Side-chain swaps in a nanobody against an HPr domain protein

The target is an HPr domain-containing protein from Eubacteriales: MIKVRIRLDRLDDLAELNAAATRMPFDIDLVSGWYVADAKSMVGLFGLDLSSPIRVDIYTDRHSAEPFLRYLRPMMVER

The starting binder is a nanobody: QVQLQESGGGLVQAGESLRLSCAASGGTSSLRIMGWFRQAPGKEREFVASIIVRSGSTYAMDFVKGRFTISRDNSKNTLYLQMNSLKPEDTAVYYCAATRTLGSVYPEERFTYWGQGTQVTVSS

In silico complex, binder last:
Amino acid sequence: MIKVRIRLDRLDDLAELNAAATRMPFDIDLVSGWYVADAKSMVGLFGLDLSSPIRVDIYTDRHSAEPFLRYLRPMMVER
Amino acid sequence: QVQLQESGGGLVQAGESLRLSCAASGGTSSLRIMGWFRQAPGKEREFVASIIVRSGSTYAMDFVKGRFTISRDNSKNTLYLQMNSLKPEDTAVYYCAATRTLGSVYPEERFTYWGQGTQVTVSS
């Protein structure tokens, strides 16, 4: 399981993230404080607080996650 | 059917510690989030802390941060709340809660399974 932090600036970014996550064969959760959403459920993503970094929990190994990590890389924040 | 049973409540003096336990039984393998809520007399129930079952990641509200620690023993299906440096304002009934689902906007609405509660009383 891989954890990364990202910053999303706009609501349009959520739609793109949802589309990218939906193509993946593994579970992906987004976490902001107490709030946890399924990245593959667009309705749940609207509850995220975008004012601060979001943690992405990726439930697979690094090799399998690489296509999704490549997508996320421009949005990643220092850890 | 998921069933939750709290224990470990009691009467303590200010500055002391308590550890609450919540035993989970039934279809617990599908639980996504577990948490603790509390309700003081005459007040609405309020969220205290939560843990993501699969990742072990925790969150605690600011009013207990640094004093309360949520944890879970996967092998025993047991949720814990370690409460240190207790204050009279921590006096409440504490509830264990769990859910199989994500994405609810309000913390209380996220949780579908609830325990019966355990009383914590902190005297000055």
């Amino acid at each position: 399981m891989i954890k990364v932090r990202i910053r999303l600036d706009r609501l349009d970014d959520l739609a793109e993230l949802n589309a990218a996550a939906t193509r993946m064969p593994f579970d992906i959760d987004l976490v902001s404080g107490w709030y946890v959403a399924d990245a593959k459920s667009m309705v749940g993503l609207f509850g995220l607080d975008l004012s601060s970094p979001i943690r992405v929990d990726i439930y697979t190994d690094r090799h399998s996650a690489e296509p999704f990590l490549r997508y996320l890389r421009p949005m990643m924040v220092e850890r | 059917q998921v069933q939750l049973q709290e224990s470990g409540g009691g009467l303590v003096q200010a500055g002391e510690s308590l550890r609450l336990s919540c035993a989970a039984s039934g279809g617990t393998s599908s639980l996504r989030i577990m948490g603790w809520f509390r309700q003081a007399p005459g007040k609405e129930r309020e969220f205290v802390a939560s843990i993501i079952v699969r990742s072990g990641s925790t969150y605690a509200m600011d009013f207990v941060k640094g004093r309360f620690t949520i944890s879970r023993d996967n092998s025993k299906n047991t949720l814990y709340l370690q409460m240190n440096s207790l204050k009279p304002e921590d006096t409440a009934v504490y509830y264990c809660a769990a859910t199989r689902t994500l994405g609810s906007v309000y913390p209380e609405e996220r949780f579908t399974y609830w325990g019966q509660g355990t009383q914590v009383t902190v005297s000055s």

Residues are numbered sequentially along each chain, not by an antibody scheme. The site is a set of target strands carrying Asp29, Val31, Tyr35, Val36, Ala37, Asp38, Arg55 and Asp57, with loops contributing Asp27, Gly33, Trp34 and Tyr59. All structures and binding effects here are computed, and none is measured in a lab.

Each step changes the best design so far and is compared with it. Residues belong to the binder unless marked as the target's.

Step 1. Problem: How would the binder fare with Tyr59→Lys? Solution: Likely far worse. This CDR2 tyrosine rests against the target's Gly33 and Trp34, and with lysine no reliable binding pose emerges. A flexible, charged chain is probably a poor substitute for a flat ring.

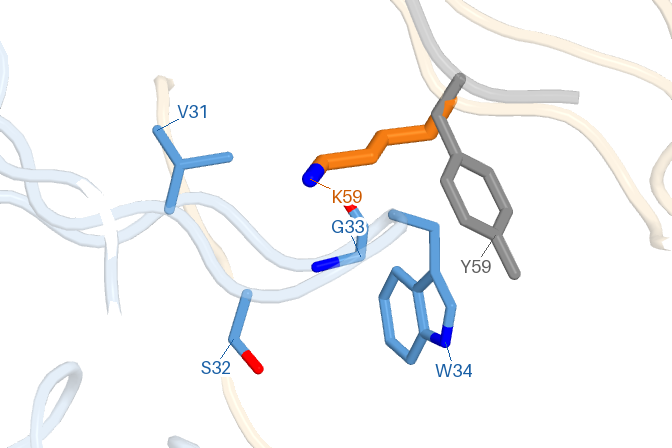
Tyr59→Lys laid onto the earlier pose near the target's Gly33 and Trp34, with the old side chain gray, the new one orange and target residues blue. The close-ups each come from a single predicted structure, whose polar contacts are dashed; some don't hold up in repeat predictions, and the text doesn't count them.

Step 2. Problem: Is Ile33→Tyr/Leu102→Ile an upgrade or a downgrade? Solution: A large predicted downgrade. Ile33 in CDR1 and Leu102 in CDR3 both touch the target's Val36, with Leu102 also reaching its Ala37 and Asp38. The variant's placement is uncertain, and either change of shape could be responsible.

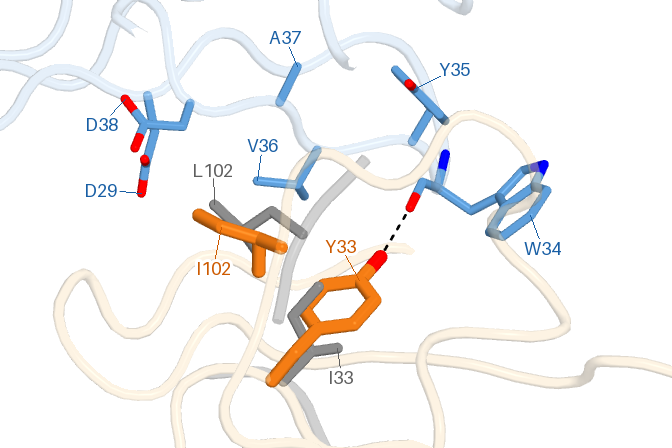
Ile33→Tyr/Leu102→Ile beside the target's Val36, Ala37 and Asp38.

Step 3. Problem: What does Tyr59→Asp do to binding strength? Solution: Predicted strength falls sharply. The contact with the target's Gly33 and Trp34 gives way to an unsettled pose. With both charges faring badly, the missing ring is the likelier cause.

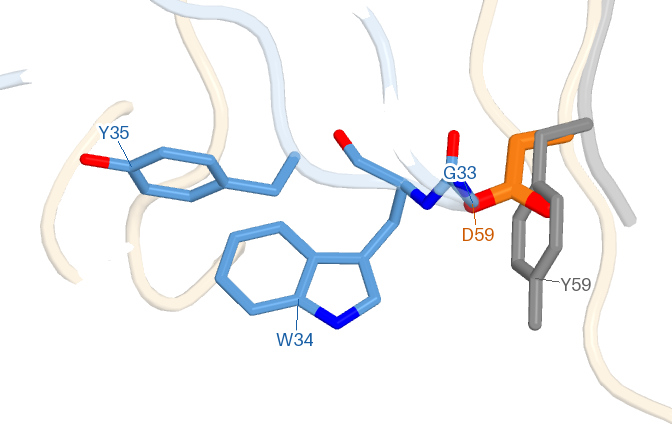
Tyr59→Asp laid onto the earlier pose by the target's Gly33 and Trp34.

Step 4. Problem: Does Arg32→Leu/Arg110→Val strengthen, weaken or preserve binding? Solution: It is predicted to weaken it greatly. Arg32 in CDR1 forms a salt bridge with the target's Asp29. Arg110 in CDR3 lies against the target's Trp34 and hydrogen-bonds to its Val36 backbone. Neither hydrocarbon side chain can make those polar bonds, and no clear pose remains.

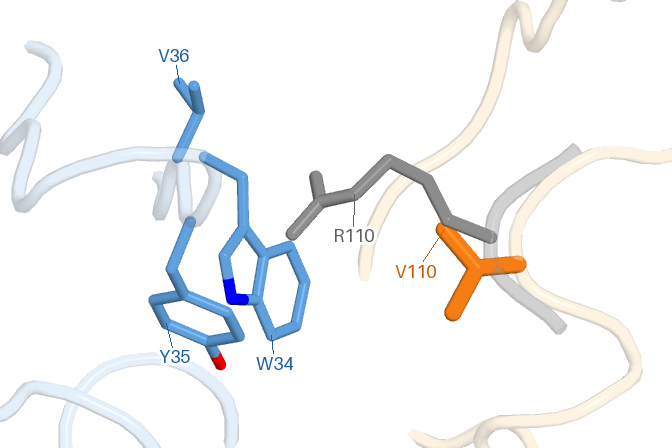
Arg110→Val laid onto the earlier pose near the target's Trp34 and Val36.

Step 5. Problem: Is Tyr59→Ile/Leu102→Phe expected to raise affinity? Solution: No, a large decrease is expected. One swap removes the ring beside the target's Trp34, while the other adds bulk at its Val36, Ala37 and Asp38. The pose becomes doubtful, so staying hydrophobic is apparently not enough.

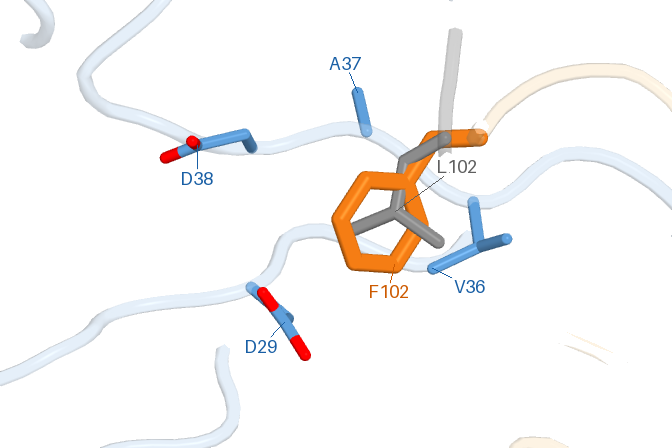
Leu102→Phe with the target's Asp29, Val36, Ala37 and Asp38.

Step 6. Problem: How would a binder carrying Ser55→Met/Tyr106→Arg compare? Solution: Likely far worse. Ser55 in CDR2 only grazes the target, around its Arg55, Asp57 and Tyr59, and Tyr106 in CDR3 brushes its Trp34. Such light contacts do not explain why the variant finds no dependable pose.

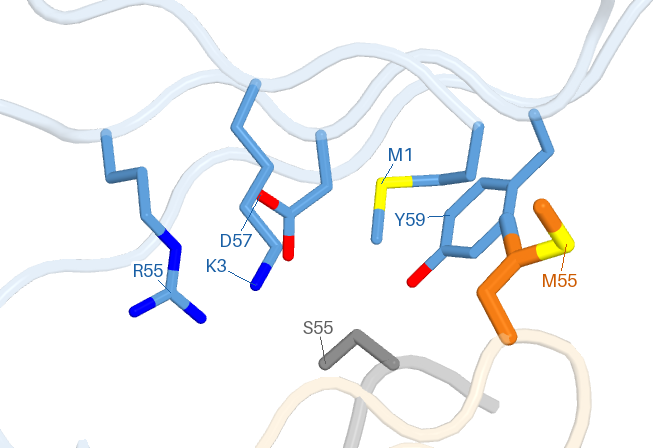
Ser55→Met among the target's Met1, Lys3, Arg55, Asp57 and Tyr59.

Step 7. Problem: For binding, is Arg32→Tyr a move up or down? Solution: A long way down, by prediction. Neutral tyrosine cannot reproduce the salt bridge to the target's Asp29, and the pose is left unresolved. This lone swap suggests that the positive charge helps position the starting design.

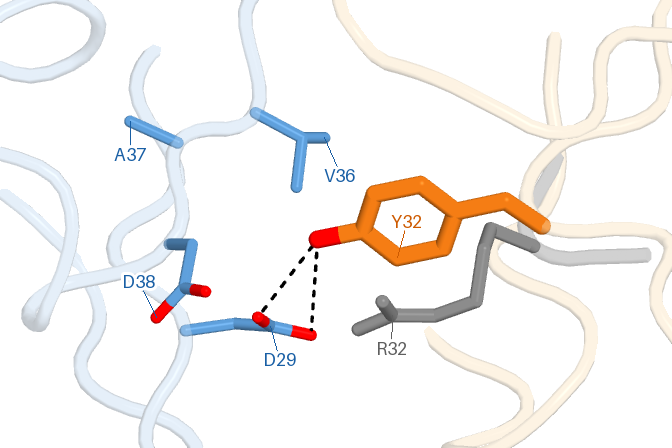
Arg32→Tyr near the target's Asp29 and Val36.

Step 8. Problem: What is the impact of Ser55→Ile/Val105→Phe? Solution: Predicted binding strength decreases. Ser55 sits lightly on the target, and Val105 in CDR3 skims its Trp34 and Tyr35. Larger side chains may crowd these spots, but the new pose is too uncertain to tell.

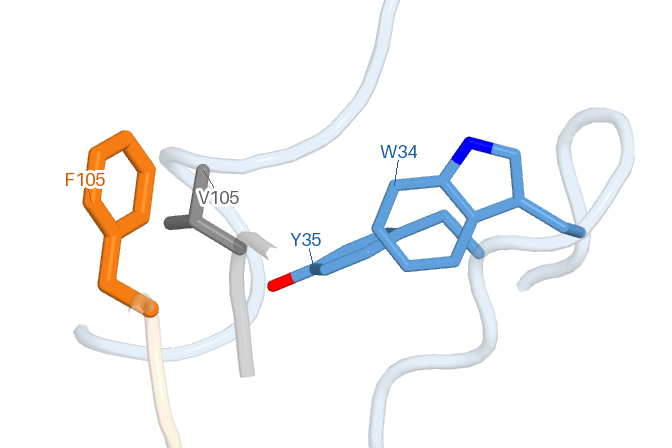
Val105→Phe laid onto the earlier pose beside the target's Trp34 and Tyr35.

Step 9. Problem: What is the best estimate for Arg54→Asn/Tyr106→Trp? Solution: Much weaker binding, by this estimate. Arg54 in CDR2 pairs with the target's Asp27 and leans on its Tyr59, while Tyr106 only brushes its Trp34. The variant has no convincing pose. Losing the salt bridge is a plausible cause, though the added tryptophan could also matter.

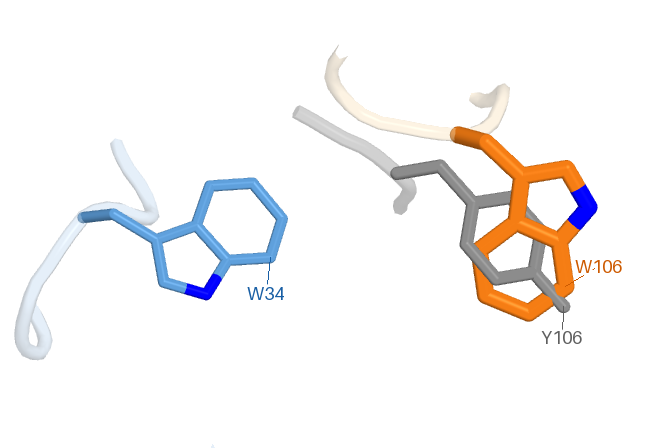
Tyr106→Trp laid onto the earlier pose next to the target's Trp34.

Step 10. Problem: Should Ile52→Trp/Tyr106→Val increase affinity? Solution: No, a steep drop is expected. Ile52 in CDR2 nestles against the target's Val31 and Val36, where tryptophan may be too large. Valine also removes the ring near the target's Trp34, and the unreliable pose cannot separate these effects.

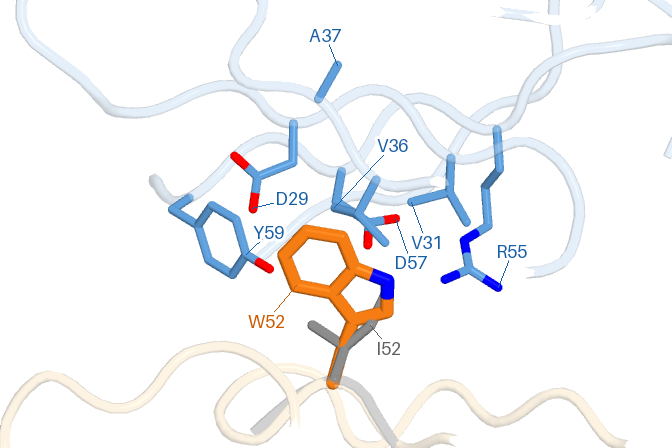
Ile52→Trp laid onto the earlier pose by the target's Val31 and Val36.

Step 11. Problem: How would Ile33→Glu/Ser104→Asn fare? Solution: Likely far worse. Glutamate puts a charge where Ile33 meets the target's nonpolar Val36, a probable mismatch. Ser104 in CDR3 has only glancing contact with the target's Trp34 and Tyr35. With both changed, the binder cannot be placed with confidence.

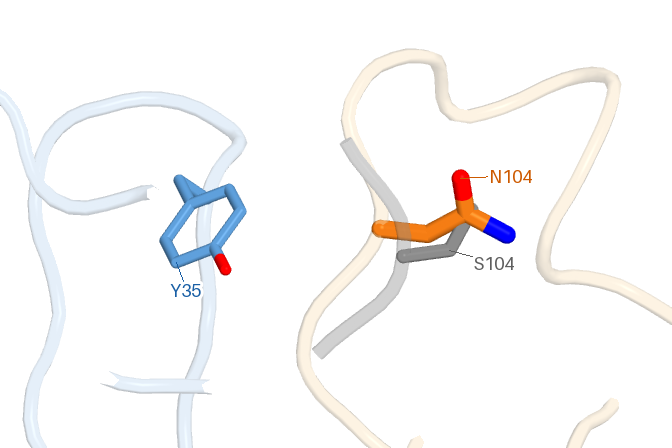
Ser104→Asn beside the target's Tyr35.

Step 12. Problem: Is Ile33→Leu/Tyr59→Arg an upgrade or a downgrade? Solution: A large predicted downgrade. Leucine reshapes the side chain against the target's Val36, and arginine replaces the ring against its Gly33 and Trp34. The pose is again unclear, as with the other non-aromatic residues tried at binder position 59.

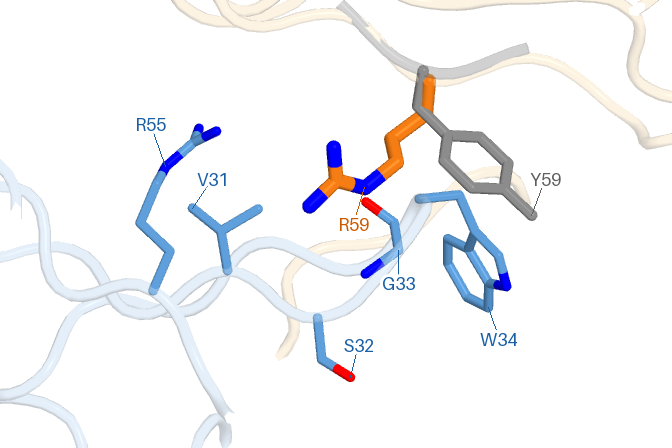
Tyr59→Arg laid onto the earlier pose near the target's Gly33, Trp34 and Arg55.

Step 13. Problem: How does Gly56→Arg/Glu109→Ser affect binding strength? Solution: Predicted strength increases, and both swaps are carried forward. Neither position 56 in CDR2 nor 109 in CDR3 touches the target consistently, before or after, so contacts do not explain the gain. Altered loop shape or a more positive charge facing the target's aspartates might contribute.

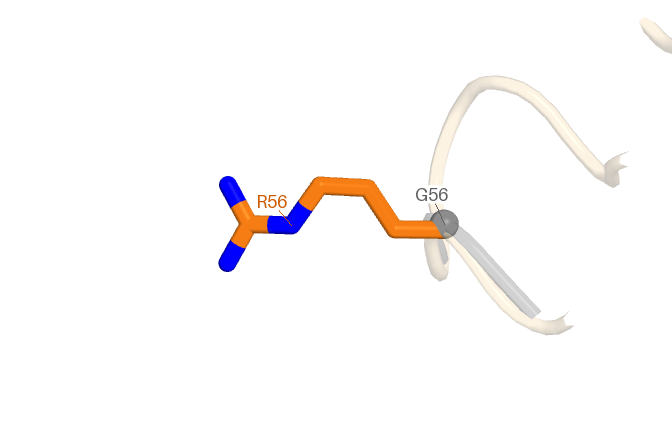
Gly56→Arg, with no target residue close enough to draw.

Step 14. Problem: Does Ile33→Met strengthen, weaken or preserve binding? Solution: It weakens it greatly, by this estimate. Methionine still touches the target's Val36, but Leu102 loses contact with the target's Asp38. Isoleucine's compact, branched shape may help support the neighboring CDR3.

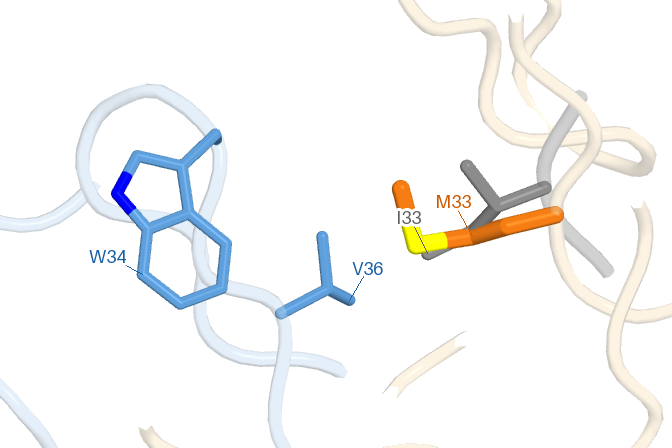
Ile33→Met with the target's Trp34 and Val36.

Step 15. Problem: Is Pro107→Ser expected to increase affinity? Solution: Yes, an increase is expected, and the swap is kept. Proline in CDR3 rests on the target's Trp34, whereas serine makes no lasting contact. A lost contact does not explain a gain, but removing proline's backbone constraint may let the loop settle better.

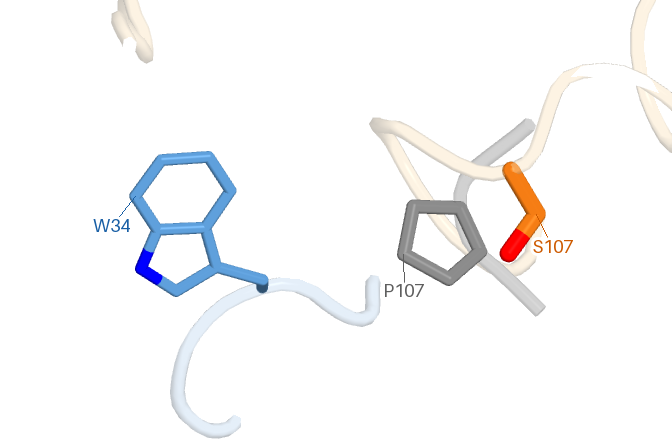
Pro107→Ser near the target's Trp34.

Step 16. Problem: How would the binder do with Tyr106→Arg alone? Solution: Likely on par, and the swap is not kept. Tyr106 now lies against the target's Trp34, and arginine does too, although framework Met61 loses its contact with that ring. This hints that Ser55→Met caused the trouble in step 6, but the background design has since changed.

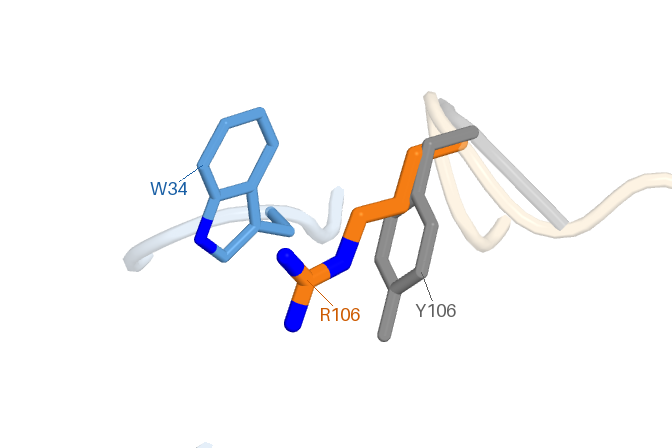
Tyr106→Arg against the target's Trp34.

Step 17. Problem: Is Ser57→Glu/Tyr59→Trp an upgrade or a downgrade? Solution: Neither; it is a predicted sideways move and is not kept. In CDR2, Glu57 turns serine's hydrogen bond with the target's Arg55 into a salt bridge, but sits near the target's like-charged Asp57. Trp59 keeps the contact with the target's Trp34, reaches its Val36 and hydrogen-bonds to its Gly33 backbone. Repulsion may offset these gains.

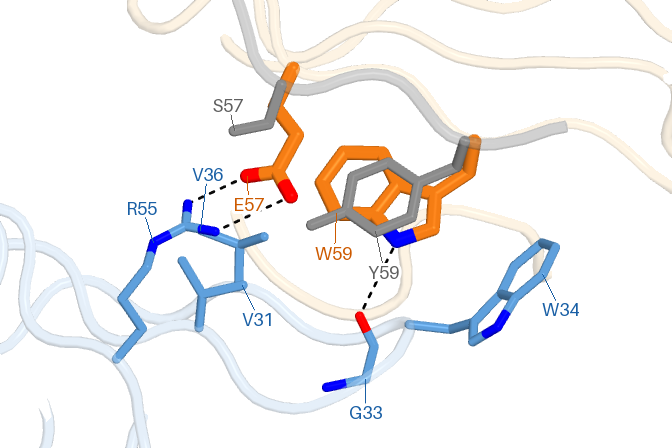
Ser57→Glu/Tyr59→Trp with the target's Gly33, Trp34, Val36 and Arg55.

Step 18. Problem: What does Tyr106→Asn do to binding strength? Solution: Predicted strength is about the same, so tyrosine stays. The smaller, polar asparagine still touches the target's Trp34, suggesting that this position does not need a ring.

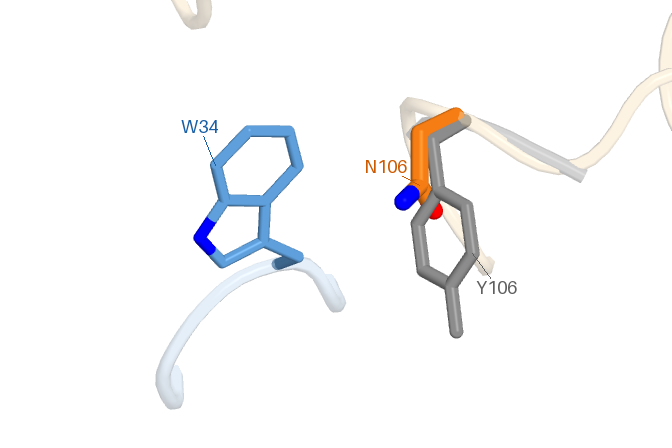
Tyr106→Asn next to the target's Trp34.

Step 19. Problem: Does Leu102→Ile strengthen, weaken or preserve binding? Solution: It is predicted to weaken it greatly. Both isomers touch the target's Val36, Ala37 and Asp38, so the contacts alone do not explain the drop. Branching closer to the backbone may spoil the fit or strain the loop.

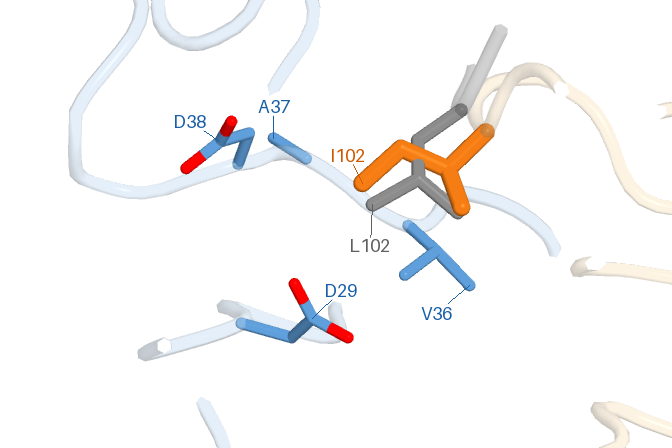
Leu102→Ile against the target's Val36, Ala37 and Asp38.

The best design overall carries Gly56→Arg/Pro107→Ser/Glu109→Ser. It is predicted to bind far better than the start, with moderate confidence in the modelled interface.

Its sequence is: QVQLQESGGGLVQAGESLRLSCAASGGTSSLRIMGWFRQAPGKEREFVASIIVRSRSTYAMDFVKGRFTISRDNSKNTLYLQMNSLKPEDTAVYYCAATRTLGSVYSESRFTYWGQGTQVTVSS

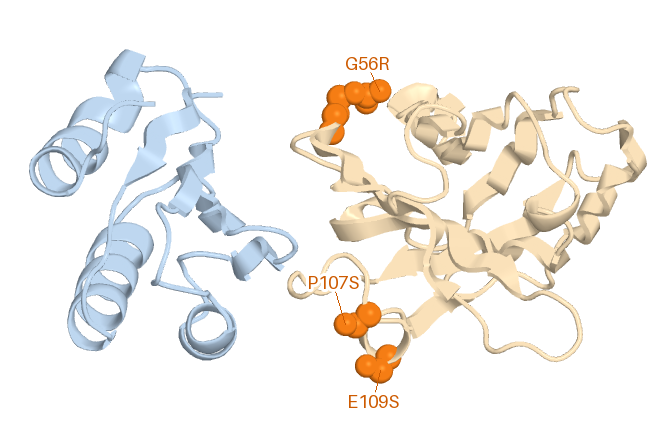
The final complex, with the target pale blue, the binder pale orange and the side chains changed from the start as orange spheres.

So what does this target want? The predictions favor surrounding its Trp34, here with the binder's Phe47, Tyr59, Met61, Val105 and Tyr106. Position 59 appears to need an aromatic ring, while 106 also accepts arginine or asparagine. At the target's Val36, they favor precisely shaped aliphatic side chains: leucine at 102 and isoleucine at 52, though 52 was changed only in a pair.

The binder's polar anchors are Arg54, paired with the target's Asp27, and Ser57, hydrogen-bonded to its Arg55. Backbone hydrogen bonds link the binder's Ser55, Gly103 and Val105 to the target's Tyr59, Val36 and Trp34, respectively.

The predictions also favor keeping Arg32 and Ile33, although neither is among the final contacts. They argue against charge at 59, against even conservative swaps at 33 and 102 and, more tentatively, against bulk at 52 and 55. The predicted gains come from loop positions that end up without steady target contact: serine at 107, and arginine at 56 together with serine at 109.